Researcher: The target is a winged helix-turn-helix domain-containing protein from Klebsiella.

Target sequence: MTDSLKKAYAYSIGREVLYQTSGCLLLNIQRVGESSPKVCSLKLRKTMSELFLYLLENATTRVVSDEELLTQVWDKNGLKGTPHRLWEVMKDLKRKISELGVDEEFILRINSHGYLIKDGFVLPLYHIG

Starting minibinder: NRFEFDEKFAPKTEEEAREMLEGLIRLAEFYEKAGGDPEVLAAIRAFIEYIRSLIERFRRENQ

Backbone model:
Amino acid sequence: MTDSLKKAYAYSIGREVLYQTSGCLLLNIQRVGESSPKVCSLKLRKTMSELFLYLLENATTRVVSDEELLTQVWDKNGLKGTPHRLWEVMKDLKRKISELGVDEEFILRINSHGYLIKDGFVLPLYHIG
Amino acid sequence: NRFEFDEKFAPKTEEEAREMLEGLIRLAEFYEKAGGDPEVLAAIRAFIEYIRSLIERFRRENQ
């Protein structure tokens, strides 16, 4: 029996951002004083979205190593992954979430080992039923 | 409508817009049932209506 029976439909990040998992869609709702709230959206491409989802699922409670990321995001999907490719996609991911107002330090680099999601900023959302 | 929408990342085709619409509708349903923040829910619903308006615009332009 597999362990992957329950998945979040979205993640709440820093109270202002939702990441919808099935559509790979980031939504940001920002309030700007008395002006209209600004809604921004960004769809992540396949490999970047799979990287981000893997981090959200696994890197909130432990460091996820570079090797684990290469195996689970690239090798598992039949892609050729290298340390340079991982760092390139990770940098682009951090830039995109920063465009939506998420602190770039949300994804923490841990001393040539791996990555960790900053504690206290992620809430997985599950439907009831 | 009290929400401003960033057209830089808007769907570029009717097909993309319809896929996004389906996901947003499900997101709003699940978020509401989970007791989510009403202001965030209102923003999701406003974004749904924005996407519906884009779909209608795509249809007119293709006729």

All structures and binding outcomes here are computed, not measured.

The first design is L24Q, on the binder's first helix, where leucine packs against target L25. How does its binding compare with the starting template's?

Modeller: It is predicted to bind more weakly. No reliable pose emerges; a polar amide probably suits this hydrophobic contact poorly.

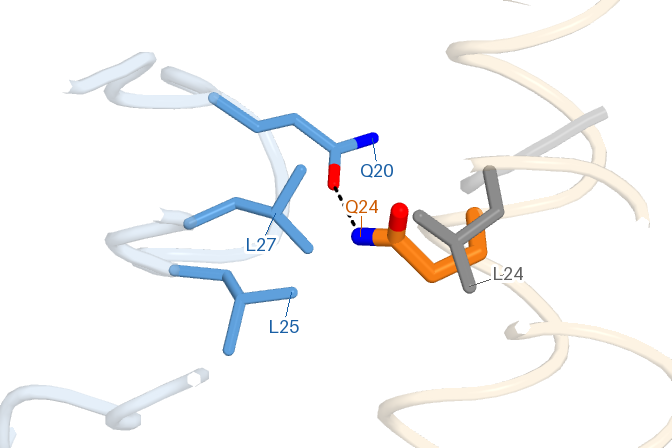
L24Q near target Q20, L25 and L27, with the old side chain gray, the new one orange and target residues blue. The close-ups each come from a single predicted structure, whose polar contacts are dashed; the text follows the consensus of the predictions, so the two can differ.

Researcher: In the second helix, A43 rests against target I29. What does A43V do?

Modeller: It weakens predicted binding and leaves the placement uncertain. Branched valine may need more room than the spot offers.

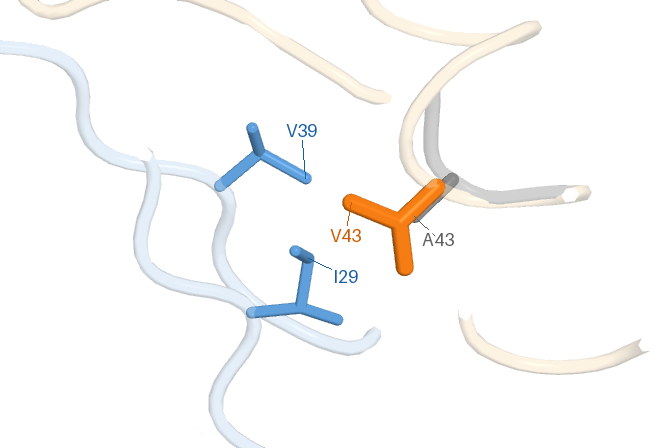
A43V overlaid on the template's pose, near target I29 and V39.

Researcher: Binder loop residue E4 touches target K38 and forms backbone hydrogen bonds with P37 and V39. Is E4Y the better binder?

Modeller: No, it is predicted worse, without a dependable pose. Tyrosine's bulk might disturb that backbone pairing.

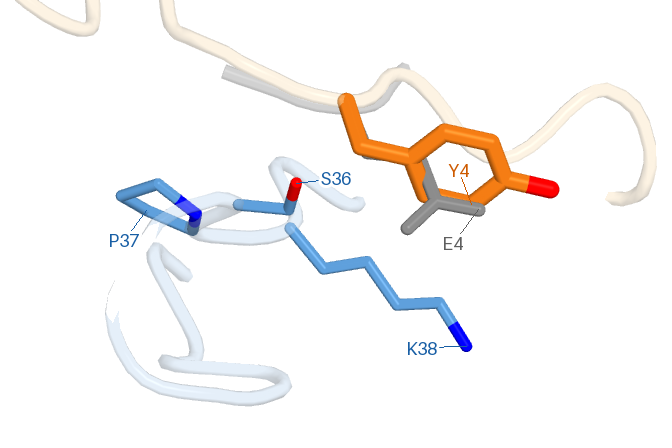
E4Y beside target S36, P37 and K38.

Researcher: Nearby, R2 only grazes target S36 and P37. Does R2T gain affinity?

Modeller: No, predicted affinity falls and the binding mode is unresolved. Such faint contacts don't explain the loss.

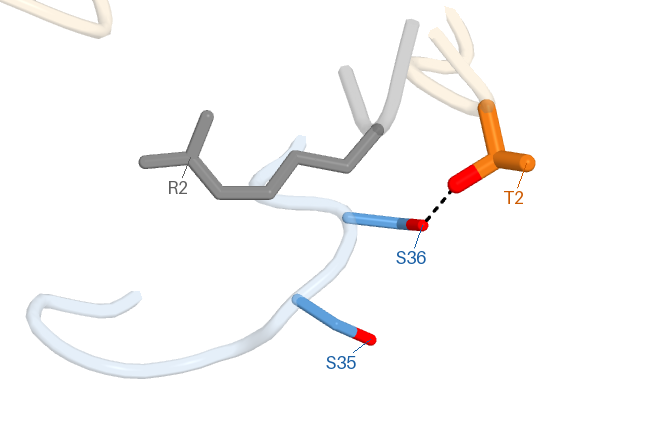
R2T beside target S35 and S36.

Researcher: Binder L27, in the first helix, packs against target Y9 and Q20. Is L27S worse than the template?

Modeller: Yes, it is predicted worse, with no convincing placement. Small, polar serine probably leaves leucine's space unfilled.

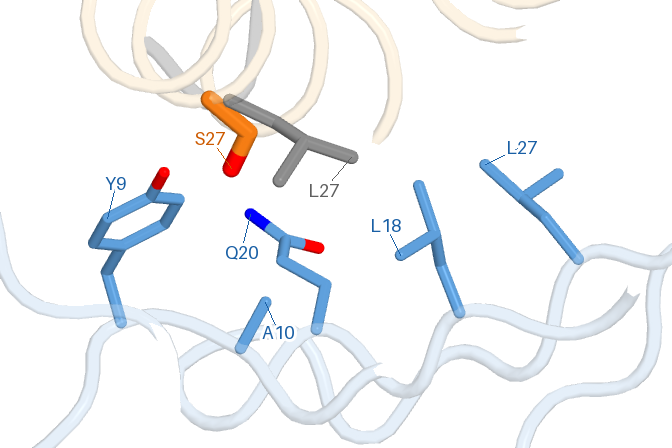
L27S overlaid on the template's pose, among target Y9, A10, L18, Q20 and L27.

Researcher: Does L27T, replacing the same leucine, gain or lose affinity?

Modeller: It is expected to lose affinity, and its pose is also uncertain. Threonine's extra methyl apparently cannot reproduce leucine's fit.

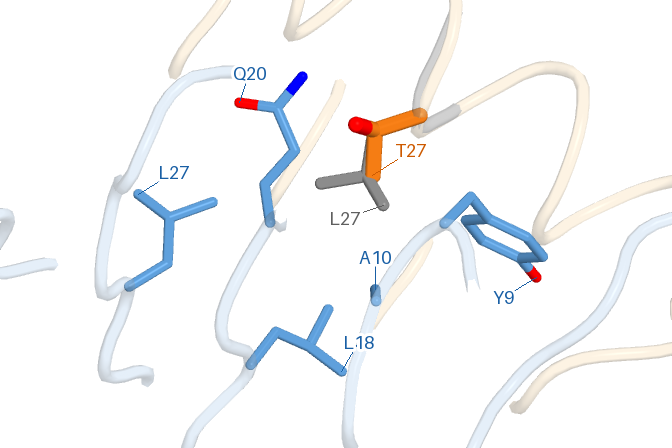
L27T overlaid on the template's pose, among target Y9, A10, L18, Q20 and L27.

Researcher: Binder G23, in the first helix, hydrogen-bonds through its backbone to target Q20. How does G23N compare?

Modeller: It is predicted to bind more tightly and becomes the template. Asparagine keeps that bond, packs against target Q20 and G23, and hydrogen-bonds to S22, although binder D6 loses contact with target C40. A compact amide seems to suit this polar patch.

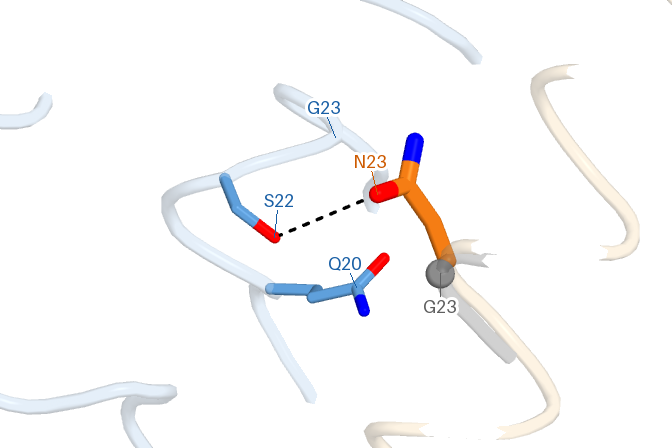
G23N with target Q20, S22 and G23.

Researcher: E19, on the same helix, forms a salt bridge with target K43. What does E19R do?

Modeller: It weakens computed binding. Arginine finds no lasting target contact, plausibly because the charge reversal turns attraction to lysine into repulsion.

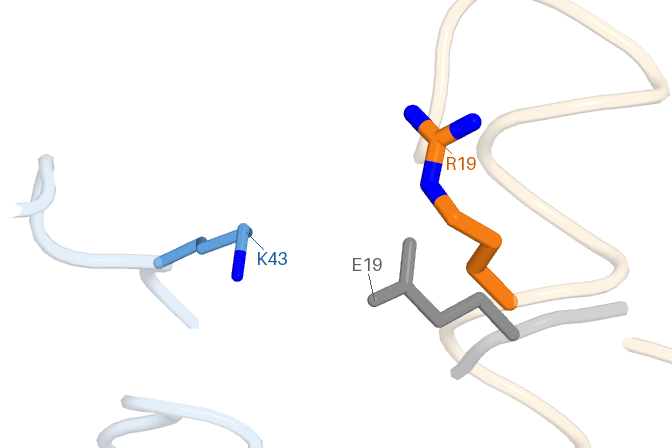
E19R near target K43.

Researcher: Binder N23 contacts target Q20, S22 and G23. Is N23Y the better binder?

Modeller: No, it is predicted far worse, with no trustworthy pose. The ring is probably too large for a site that accommodates glycine or asparagine.

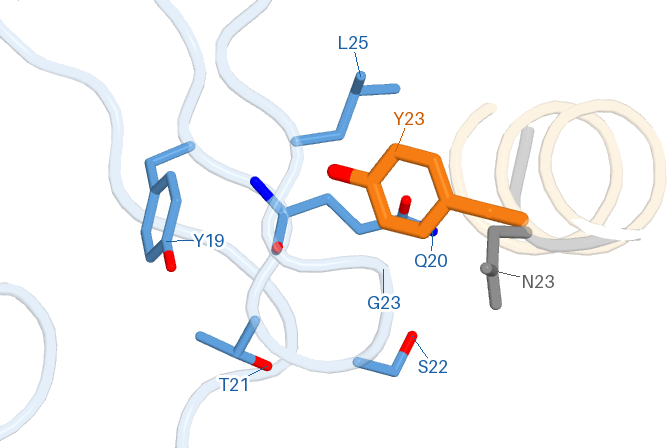
N23Y overlaid on the template's pose, near target Y19, Q20, T21, S22, G23 and L25.

Researcher: Binder E4 now touches target S36 while still pairing with the P37 and V39 backbone. Does E4H gain affinity?

Modeller: Yes, predicted affinity improves, making this the template. Histidine preserves the pairing and packs against target K38. Meanwhile, binder F9 leaves target L42, and binder F30 loses its backbone hydrogen bond to target Y9. Histidine may fit where the larger tyrosine did not, but the contacts don't clearly explain the gain.

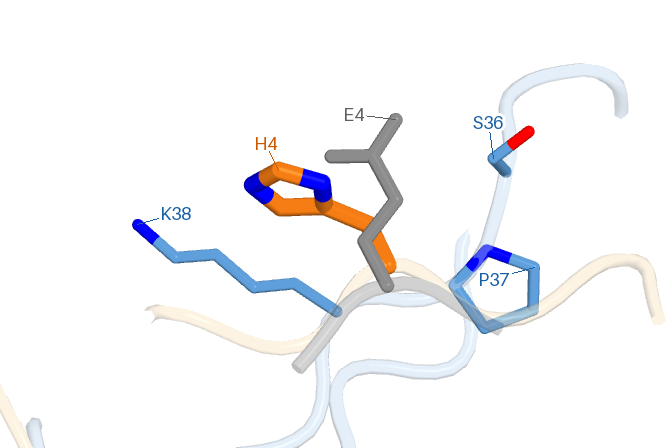
E4H beside target S36, P37 and K38.

Researcher: H4 meets target P37, K38 and V39, while N23 meets target Q20 and G23. Is H4T+N23Q worse?

Modeller: Yes, far worse in the prediction, and it lacks a reliable pose. Threonine's branching or glutamine's extra length could be responsible; the pair doesn't separate them.

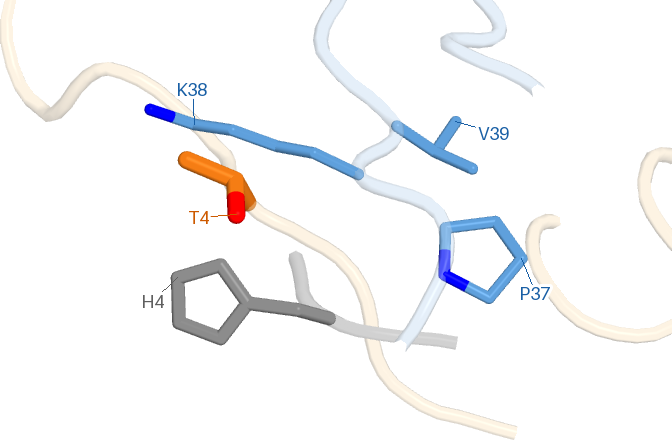
H4T overlaid on the template's pose, beside target P37, K38 and V39.

Researcher: E19 still pairs with target K43. Does E19R gain or lose affinity on this template?

Modeller: It loses a great deal of predicted affinity. Arginine again has no stable partner, suggesting that the salt bridge matters.

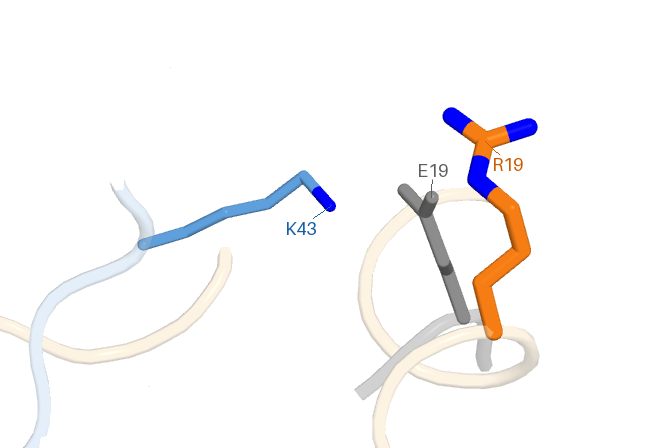
E19R near target K43.

Researcher: Binder L27 still lies against target Y9 and Q20. How does L27F compare?

Modeller: It is predicted to bind far more weakly. Phenylalanine keeps both contacts and adds target A10 and L18, while binder F9 regains target L42. These additions don't account for the loss; perhaps the rigid ring strains the fit.

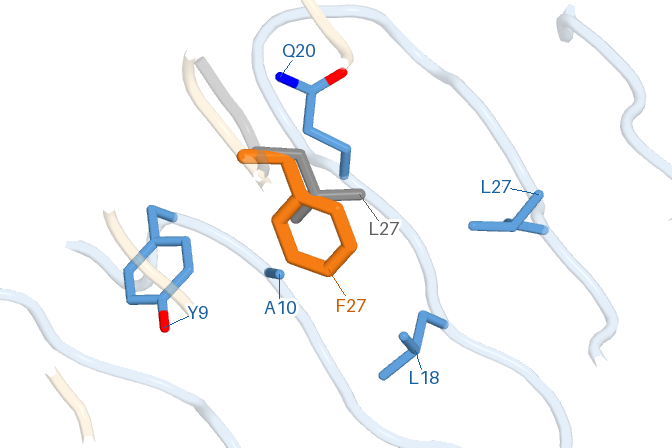
L27F among target Y9, A10, L18, Q20 and L27.

Researcher: In the binder's loop, F3 packs against target P37 and V39. What does F3M do?

Modeller: It greatly weakens modelled binding, leaving the placement doubtful. Flexible methionine probably cannot replace a flat ring against proline and valine.

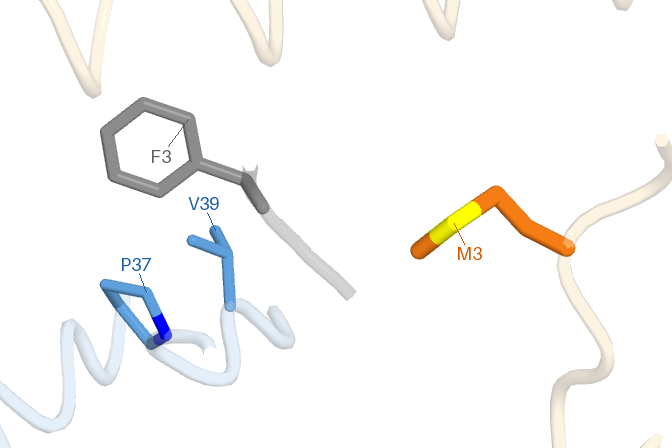
F3M overlaid on the template's pose, beside target P37 and V39.

Researcher: A34, late in the first helix, just brushes target Y9 and I128. Is A34I the better binder?

Modeller: Yes, it is predicted better and becomes the template. Isoleucine packs against target L125 and I128, likely covering hydrophobic surface beyond alanine's reach. Binder F30 gains target L125 and Y126, while binder L27 and Y31 release target Y9 and L125, respectively.

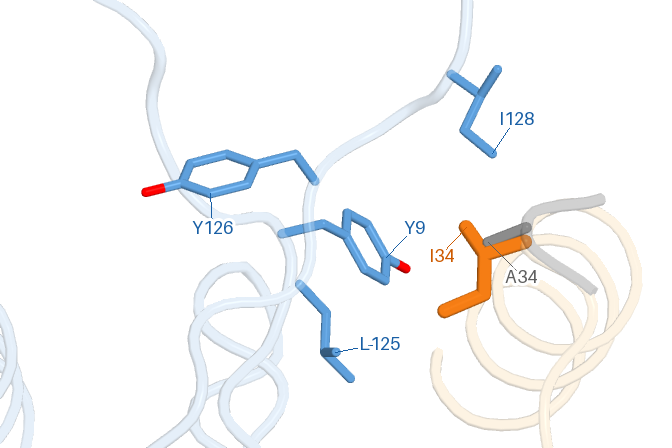
A34I with target Y9, L125, Y126 and I128.

Researcher: Binder L27 now packs only against target Q20. Does L27F gain affinity here?

Modeller: No, predicted affinity drops sharply, this time without a credible pose. With both smaller and larger replacements faring worse, leucine's shape seems important.

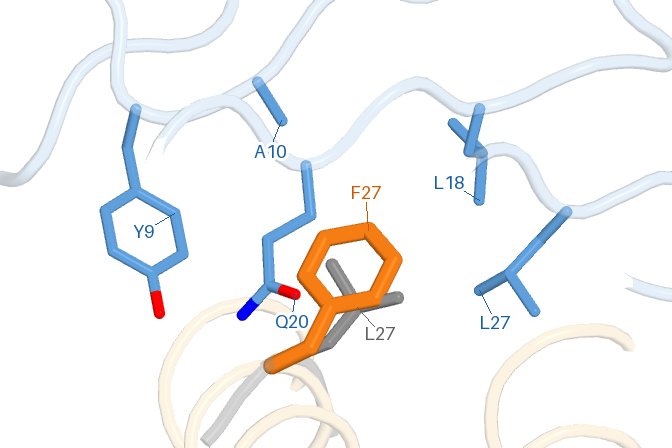
L27F among target Y9, A10, L18, Q20 and L27.

Researcher: Binder H4 contacts target S36, P37 and V39, and binder L27 contacts target Q20. Is H4T+L27F worse?

Modeller: Yes, it is predicted far worse, with an unresolved pose. L27F alone already does that, so threonine's effect remains unknown.

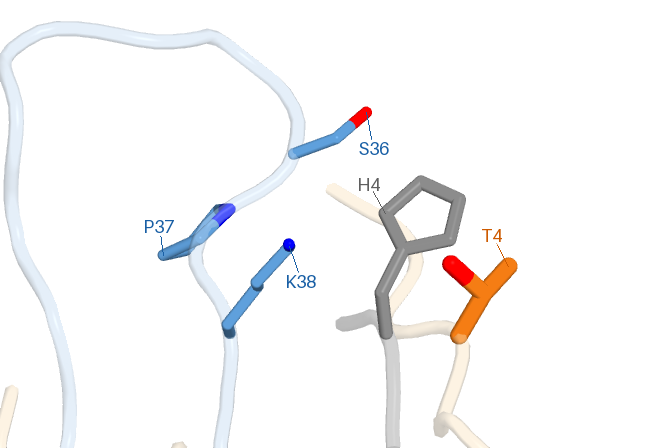
H4T overlaid on the template's pose, beside target S36, P37 and K38.

Researcher: In the second helix, V40 touches target I29, and F47 packs against target L27, V39 and S41. Does V40I+F47Y gain or lose affinity?

Modeller: It gains predicted affinity and is carried forward. Isoleucine stays against I29. Tyrosine keeps phenylalanine's contacts, adds target C40 and hydrogen-bonds to S41. Fuller packing and the added hydroxyl could both help, but neither replacement is isolated.

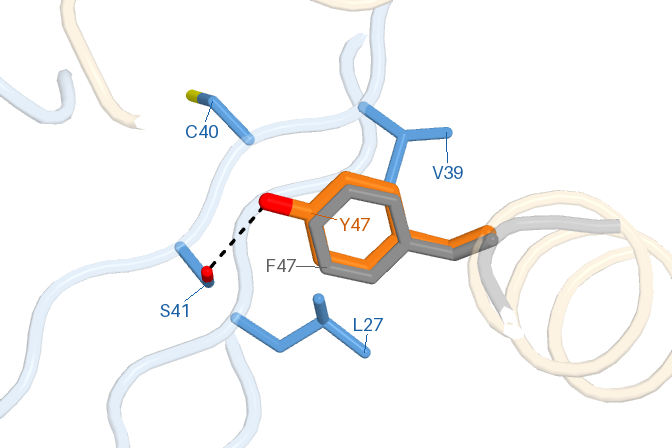
F47Y with target L27, V39, C40 and S41.

Researcher: Which design is best overall?

Modeller: That last one, carrying E4H+G23N+A34I+V40I+F47Y. It is predicted to bind far better than the start, and its modelled interface is well defined.

Final sequence: NRFHFDEKFAPKTEEEAREMLENLIRLAEFYEKIGGDPEILAAIRAYIEYIRSLIERFRRENQ

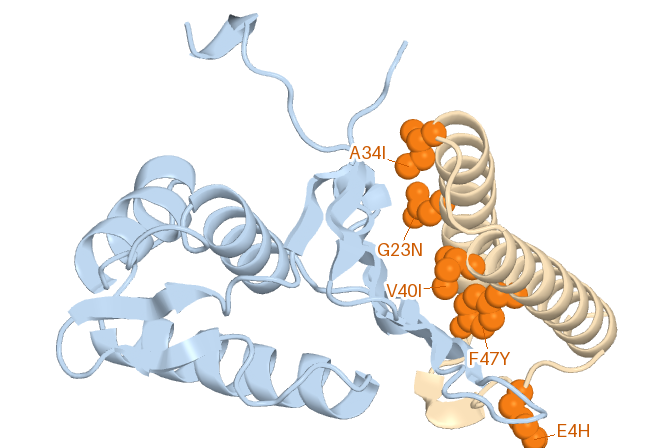
The final complex, with the target pale blue, the binder pale orange and side chains differing from the start as orange spheres.

Researcher: What does this target want from a binder?

Modeller: The predictions favor a loop that pairs its backbone with target P37 and V39, carrying phenylalanine at binder position 3 and histidine at 4. In the final model, binder D6 also forms a salt bridge with target K38, and binder F9 packs against target C40, E99 and L100.

On the first helix, they favor glutamate at 19 facing target K43, compact asparagine at 23 by target Q20, leucines at 24 and 27, and isoleucine at 34 against target L125 and I128, with the binder's F30 and Y31 rings packed alongside. On the second, they favor small alanine at 43 against target I29, and I40 together with Y47, which hydrogen-bonds to target S41.

They disfavor reversing the charge at binder position 19, tyrosine at 4 or 23, polar replacements for those leucines, phenylalanine at 27, valine at 43, methionine at 3 and threonine at 2. Fit appears to matter more than simply touching more of the target.